The target is a HigB family toxin from a type II toxin-antitoxin system of the Cyanobacteriota/Melainabacteria group: MEIINETELHSFAKKHSNARKALANWFDITSAAAWKSFAEVRETFRSADYVKQQVVFDIGGNNIRLISSIDCAAQRVYVLEVMTHADYDRWKA

The starting binder is an antibody Fv: VH: EVQLVESGGGLVQPGGSLRLSCAASGFTFSGYKGHWVRQAPGKGLEWVASIFTLFLLEYYADSVKGRFTISADTSKNTAYLQMNSLRAEDTAVYYCARKGNKSQPRGALAYWGQGTLVTVSS VL: DIQMTQSPSSLSASVGDRVTITCRASQSISRYFAWYQQKPGKAPKLLIYSASNRLSGVPSRFSGSRSGTDFTLTISSLQPEDFATYYCQQGFRRPFTFGQGTKVEIK

Modelled complex:
Amino acid sequence: MEIINETELHSFAKKHSNARKALANWFDITSAAAWKSFAEVRETFRSADYVKQQVVFDIGGNNIRLISSIDCAAQRVYVLEVMTHADYDRWKA
Amino acid sequence: EVQLVESGGGLVQPGGSLRLSCAASGFTFSGYKGHWVRQAPGKGLEWVASIFTLFLLEYYADSVKGRFTISADTSKNTAYLQMNSLRAEDTAVYYCARKGNKSQPRGALAYWGQGTLVTVSS
Amino acid sequence: DIQMTQSPSSLSASVGDRVTITCRASQSISRYFAWYQQKPGKAPKLLIYSASNRLSGVPSRFSGSRSGTDFTLTISSLQPEDFATYYCQQGFRRPFTFGQGTKVEIK
Repeated sequence: MEIINETELHSFAKKHSNARKALANWFDITSAAAWKSFAEVRETFRSADYVKQQVVFDIGGNNIRLISSIDCAAQRVYVLEVMTHADYDRWKA
Repeated sequence: EVQLVESGGGLVQPGGSLRLSCAASGFTFSGYKGHWVRQAPGKGLEWVASIFTLFLLEYYADSVKGRFTISADTSKNTAYLQMNSLRAEDTAVYYCARKGNKSQPRGALAYWGQGTLVTVSS
Repeated sequence: DIQMTQSPSSLSASVGDRVTITCRASQSISRYFAWYQQKPGKAPKLLIYSASNRLSGVPSRFSGSRSGTDFTLTISSLQPEDFATYYCQQGFRRPFTFGQGTKVEIK
């Protein structure tokens, strides 16, 4: 998959040093992936969720959420926002 | 085409320092990621260090932690390995290496330089 | 650390022989596994990535397979240019580790 909007990833990693390794792992796995559907996304990331027509990844188990839009036909993942679990609960509501 | 060229190797006394460079060409950097791998004479391959500038991460083998520093200047497409407090066991050919396109898995190193020899001897 | 145990350490073979090299990971690494070829005085060359995918330009006589944590490189008909040392490598978790190598020599 091609990952779009790396600026959002960099900015969050700069502010949150404890998230750097988990985000890097997500990036590596996602870059190598060739997902054809959300089912394949869930096969790769079991905790991934489909909310408001977007794919939400649970990063690092330390309450980081990556909100994305995935275009399987174009093989692209658009990073929309990266946030804490607390911020995600407010976004979801 | 991607090309990697190492430089900066040579003969150095124990306790000395060297700075290796790895100039890359033919590649557009997104999320710049680079690796150093070494090979002692007649021995196998040993990973030394990695950098992932997108996430401000640097990784080191335990054998070099505190002595070696990896860095990159993405505007110059160049990675560096600063080697301090060199020991005889650091004697090796040092390769810079990089993964291929994004369809290849992490850790698979498709591009290698020709290596630069570091000899640590009194 | 993840240990990569490569077997055999060396082998002698003739041109045309079928050659098999194995590598076992000390824990699950999924398909984050690669094979390299290295000739004397040269840098390693990637042959196989993701356990079984040939890199573009690698001859079809090279193949890789995986069964659990056991990985196999097969050369179906050995050629003169295939006499080299072969390394396996895991890329699942840092430190990325290599097998100790298999030297393939002419009989």

The site is mostly helical, taking in target residues from Glu6 to Lys14 and Arg20 to Ala32, with nearby strands and loops. The antibody first meets it through its heavy-chain loops, chiefly CDR-H2. Numbering runs sequentially along each chain. Every structure and binding outcome here is computed, and nothing has been measured.

Heavy-chain Leu57, in CDR-H2, rests against the target's Arg20 and Lys21. What happens to binding if we go with p.Leu57Met? It is predicted to get much weaker. The mutant cannot be placed reliably on the target. Perhaps branched leucine supports those long side chains better than flexible methionine does.

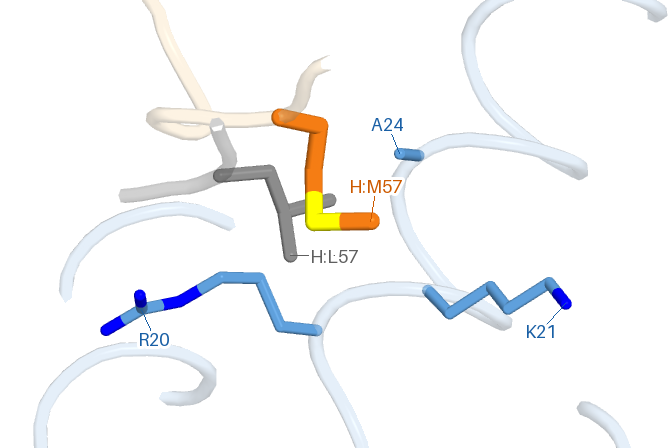
Heavy-chain p.Leu57Met, old side chain gray and new one orange, with target Arg20, Lys21 and Ala24 in blue. Each close-up shows one of several predicted models, with close polar atoms joined by dashes; the text follows the consensus of the predictions, so the two can differ.

Next door, heavy-chain Leu56 touches the target's His10, Ala13, Lys14 and Arg20. Suppose p.Leu56Phe were present. Would the antibody become a poorer binder? No, a better one is predicted, and it becomes the current lead. Phenylalanine meets the same four residues, and its broad ring probably covers them more fully.

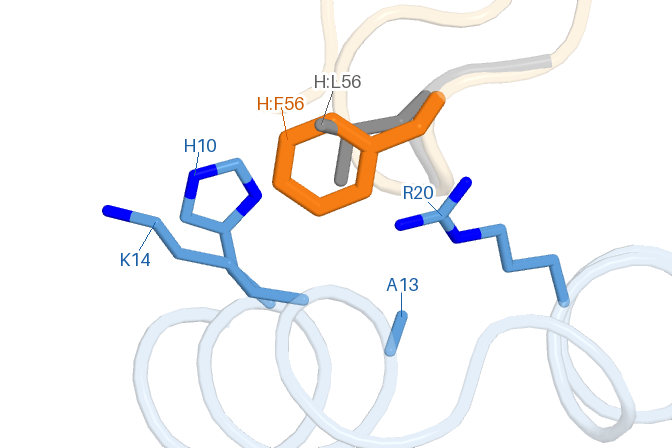
Heavy-chain p.Leu56Phe with target His10, Ala13, Lys14 and Arg20.

In CDR-H3, heavy-chain Arg106 lies against the target's Asp28. True or false: p.Arg106Val strengthens binding. False; predicted binding gets far weaker. Valine still touches Asp28, but contacts shift elsewhere. Heavy-chain Ser30 and Leu54 let go of target Glu6, and Leu54 also leaves Phe27, while new contacts to His10, Lys21 and Ile29 fail to compensate. Arginine's length and positive charge beside an aspartate may help seat the antibody.

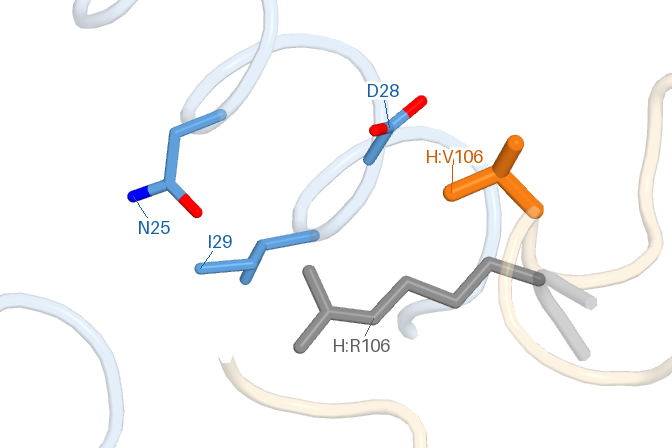
Heavy-chain p.Arg106Val with target Asn25, Asp28 and Ile29.

Heavy-chain Asn101, also in CDR-H3, has no lasting contact with the target. A quick check on p.Asn101Gly: gain, loss, or wash? A predicted wash, so the current lead stays. Glycine makes no consistent contact either.

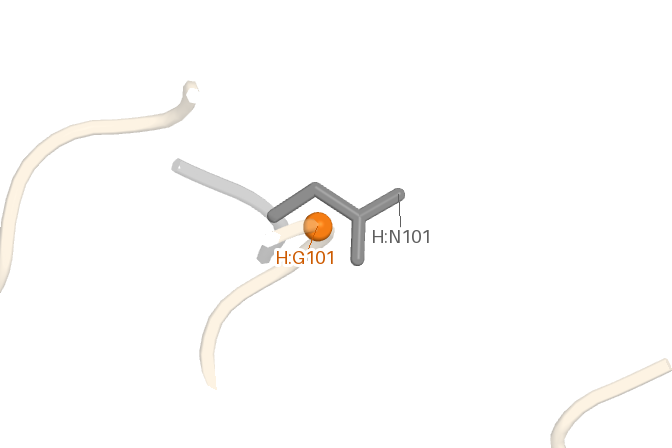
Heavy-chain p.Asn101Gly, with no target residue near enough to draw.

In CDR-H1, heavy-chain Gly31 only grazes the target's Glu6. Tell me whether p.Gly31Lys leaves binding better or worse than in the current lead. Better, by prediction, and we carry it forward. Lysine hydrogen-bonds to the backbone of target Ile3 and lies along Glu6 and Phe27. Its reach likely adds enough to outweigh losing the hydrogen bond from heavy-chain Ser30 to Glu6.

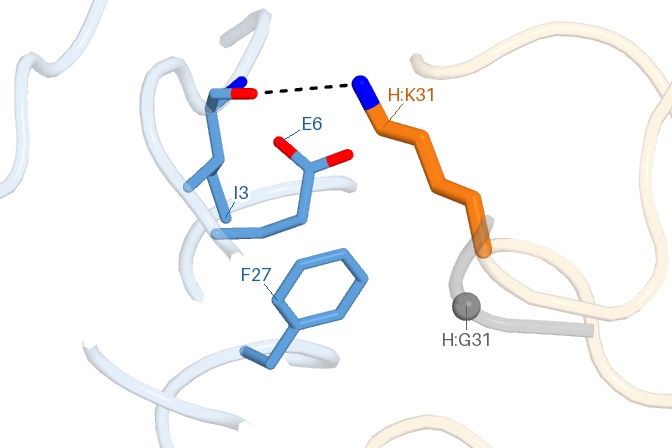
Heavy-chain p.Gly31Lys with target Ile3, Glu6 and Phe27.

Heavy-chain Phe55, in CDR-H2, nestles among the target's Leu9, Leu23, Ala24 and Phe27. Is p.Phe55Tyr expected to increase affinity? No; a large decrease is expected. No dependable arrangement of the complex emerges. Tyrosine adds just a hydroxyl, but this greasy pocket may offer it neither room nor a hydrogen-bonding partner.

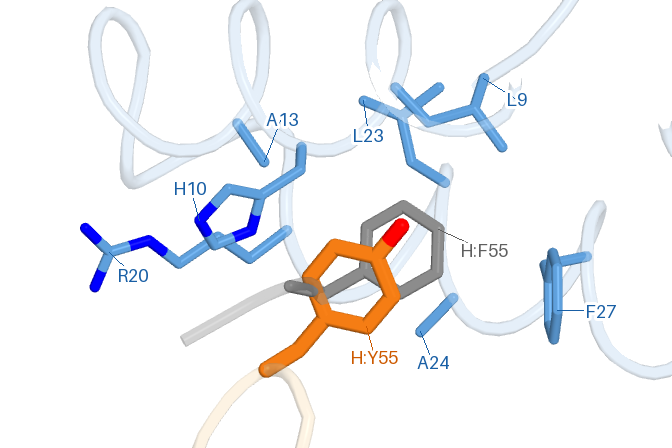
Heavy-chain p.Phe55Tyr with target Leu9, Leu23, Ala24, Phe27 and their neighbors.

Return to heavy-chain Lys31, which reaches target Ile3, Glu6 and Phe27. What does p.Lys31Gln do to binding? It weakens it in the prediction, so lysine stays. Glutamine touches and hydrogen-bonds to Glu6 but misses Ile3 and Phe27. Shorter and uncharged, it seems unable to span all three.

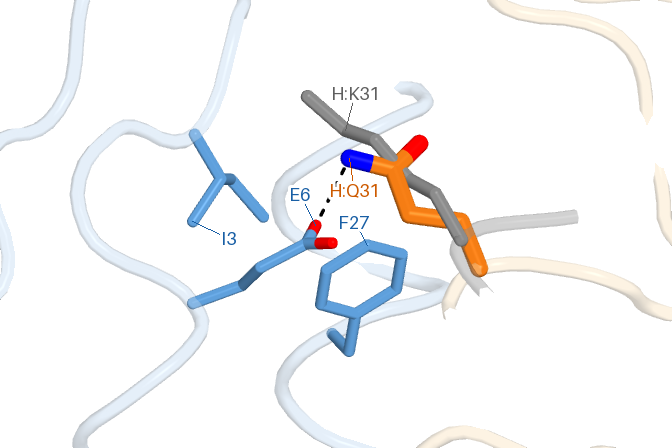
Heavy-chain p.Lys31Gln with target Ile3, Glu6 and Phe27.

Heavy-chain Ser103, in CDR-H3, brushes the target's Ser31 and Ala32. Suppose we had p.Ser103Tyr. Would this be a poorer binder? No, it is predicted to be about as good as before, and serine is kept. Tyrosine forms a backbone-to-backbone hydrogen bond with target Ser31, touches Ala33, Ala34 and Gln75, and hydrogen-bonds to Gln75, while heavy-chain Lys102 leaves target Glu2. A wider footprint does not guarantee a gain.

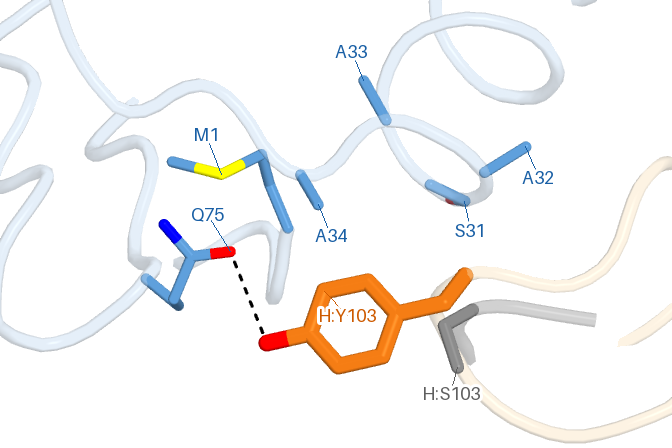
Heavy-chain p.Ser103Tyr with target Met1, Ser31, Ala32, Ala33, Ala34 and Gln75.

Consider heavy-chain Phe55 again, among target Leu9, Leu23, Ala24 and Phe27. True or false: p.Phe55Lys strengthens binding. False; modelled binding falls sharply, and the antibody's position becomes uncertain. Trading a ring for a charge among nonpolar side chains is probably costly.

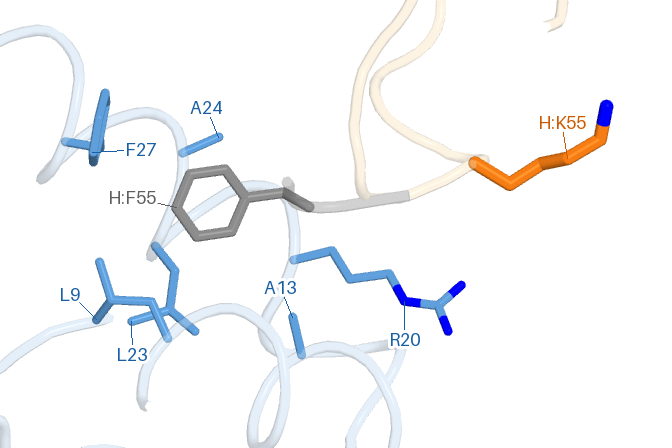
Heavy-chain p.Phe55Lys, overlaid on the earlier design's pose, with target Leu9, Ala13, Arg20, Leu23, Ala24 and Phe27.

Take the same heavy-chain phenylalanine in the same pocket. Is p.Phe55Val a gain, a loss, or a wash? A large predicted loss, with no trustworthy placement on the target. Valine is hydrophobic but presumably too short to fill the space.

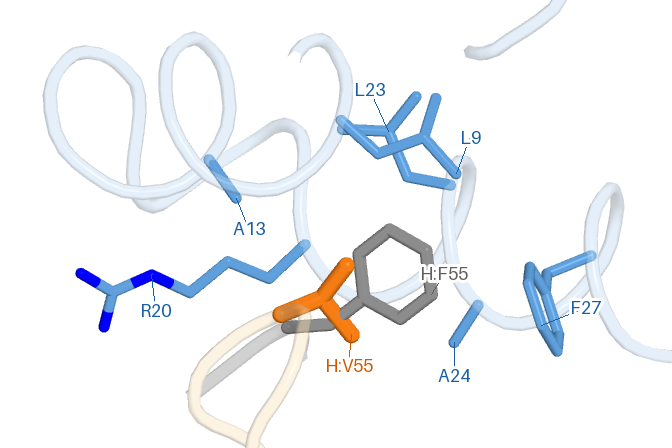
Heavy-chain p.Phe55Val with target Leu9, Ala13, Arg20, Leu23, Ala24 and Phe27.

Heavy-chain Phe56 covers the target's His10, Ala13, Lys14 and Arg20. Does p.Phe56His leave binding better or worse than in the current lead? Far worse, the prediction says, and the bound arrangement is unresolved. Histidine's smaller, more polar ring may be a poor cover for alanine and the carbon stems of lysine and arginine.

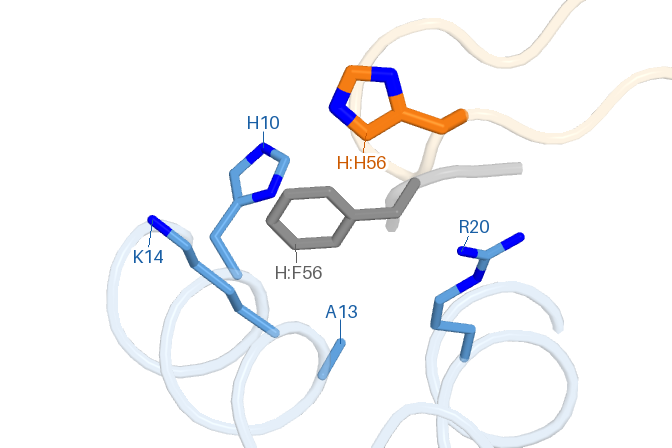
Heavy-chain p.Phe56His with target His10, Ala13, Lys14 and Arg20.

Heavy-chain Asn101 still makes no steady target contact, but the current lead now carries Lys31. Is p.Asn101Gly expected to increase affinity here? Yes, an increase is expected, and this mutant becomes the current lead. Glycine itself stays clear of the target. Heavy-chain Ser103, however, gains a backbone-to-backbone hydrogen bond with target Ser31 and a hydrogen bond to the backbone of Ala33, while heavy-chain Lys102 leaves Glu2. Glycine may let the loop settle differently, though the contacts do not explain why it helps only with Lys31 present.

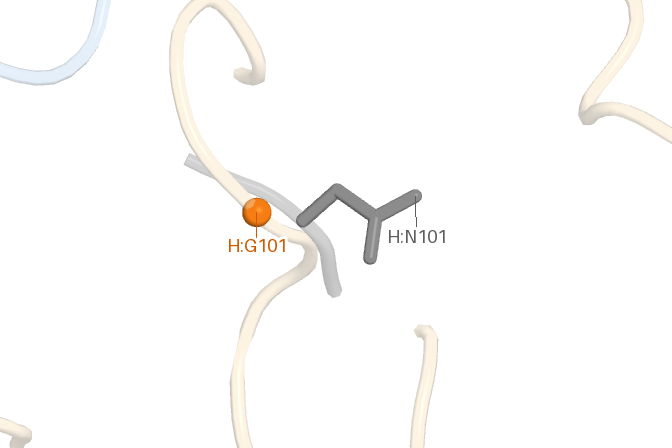
Heavy-chain p.Asn101Gly, with no target residue within drawing range.

Heavy-chain Phe55 now touches target Arg20 as well as Leu9, Leu23, Ala24 and Phe27. What happens with p.Phe55Ala? Predicted binding gets much weaker, and no convincing complex is found. A lone methyl group likely leaves the pocket nearly empty.

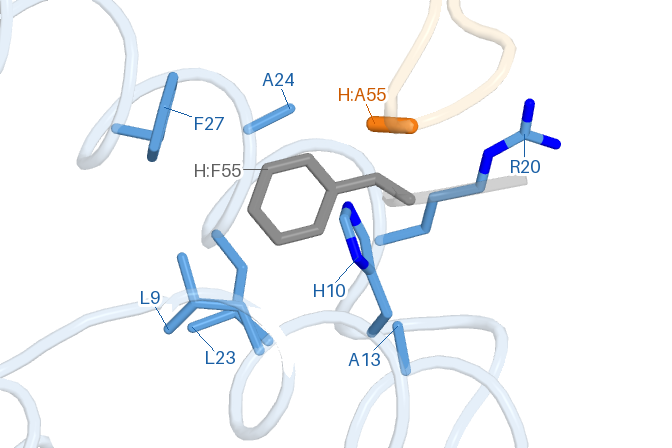
Heavy-chain p.Phe55Ala with target Leu9, Arg20, Leu23, Ala24, Phe27 and their neighbors.

Heavy-chain Phe56 still spans target His10, Ala13, Lys14 and Arg20. Suppose p.Phe56Leu restored the original residue. Would we have a poorer binder? Yes, a far poorer one is predicted. Leucine keeps three partners but loses Ala13. Heavy-chain Lys31 trades Ile3 and Phe27 for a salt bridge with target Glu6, and heavy-chain Ser103 loses its bond to target Ser31. The larger ring may therefore steady contacts well beyond its own.

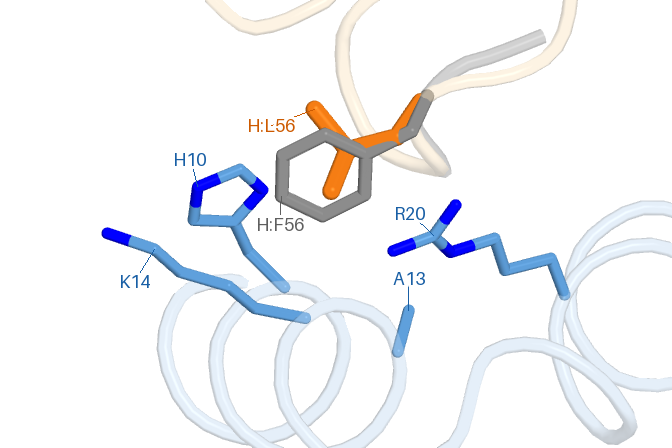
Heavy-chain p.Phe56Leu with target His10, Ala13, Lys14 and Arg20.

In the current lead, with Gly101, heavy-chain Phe55 sits against target Leu9, Arg20, Leu23, Ala24 and Phe27. True or false: p.Phe55Val strengthens binding in this setting. False; predicted binding is again far weaker, with no reliable placement. The change in CDR-H3 apparently cannot make up for an underfilled pocket.

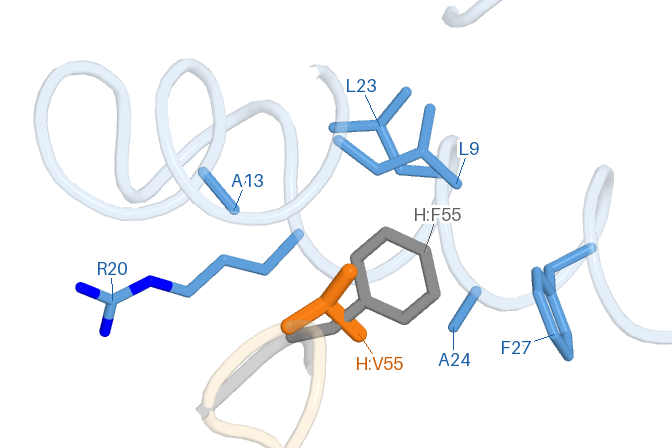
Heavy-chain p.Phe55Val with target Leu9, Ala13, Arg20, Leu23, Ala24 and Phe27.

The best design overall carries heavy-chain p.Gly31Lys, p.Leu56Phe and p.Asn101Gly: VH: EVQLVESGGGLVQPGGSLRLSCAASGFTFSKYKGHWVRQAPGKGLEWVASIFTLFFLEYYADSVKGRFTISADTSKNTAYLQMNSLRAEDTAVYYCARKGGKSQPRGALAYWGQGTLVTVSS VL: DIQMTQSPSSLSASVGDRVTITCRASQSISRYFAWYQQKPGKAPKLLIYSASNRLSGVPSRFSGSRSGTDFTLTISSLQPEDFATYYCQQGFRRPFTFGQGTKVEIK

It is predicted to bind far better than the starting antibody, and its interface is modelled with confidence.

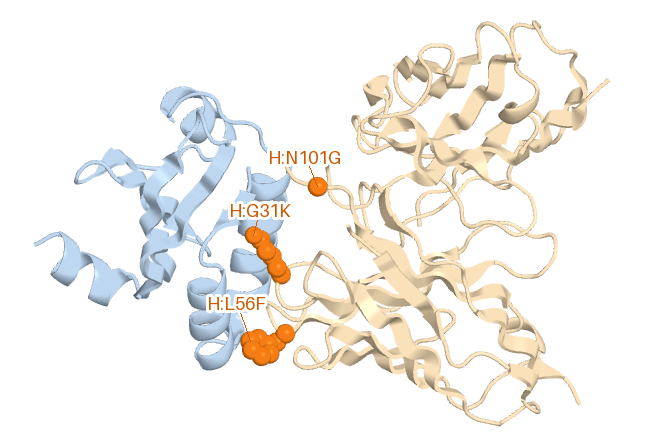
The whole final complex, target pale blue and binder pale orange, with side chains that differ from the start as orange spheres.

So what does this target want? The predictions favor a hydrophobic heavy-chain CDR-H2 against its helices: Phe55 in the pocket of target Leu9, Leu23, Ala24 and Phe27, Phe56 across His10, Ala13, Lys14 and Arg20, and Leu57 against Arg20 and Lys21. Heavy-chain Phe52 and Leu54 also meet target Phe27, though neither was varied.

Around that core, they favor long, positive heavy-chain side chains: Lys31 reaching target Ile3, Glu6 and Phe27, and Arg106 beside Asp28, which also forms a salt bridge with the untested heavy-chain Lys33. With Lys31 present, they favor glycine at heavy-chain 101, while tyrosine at 103 brought no advantage over serine. On the heavy chain, they argue against smaller or more polar residues at 55 and 56, even tyrosine at 55, and against methionine at 57, glutamine at 31 and valine at 106.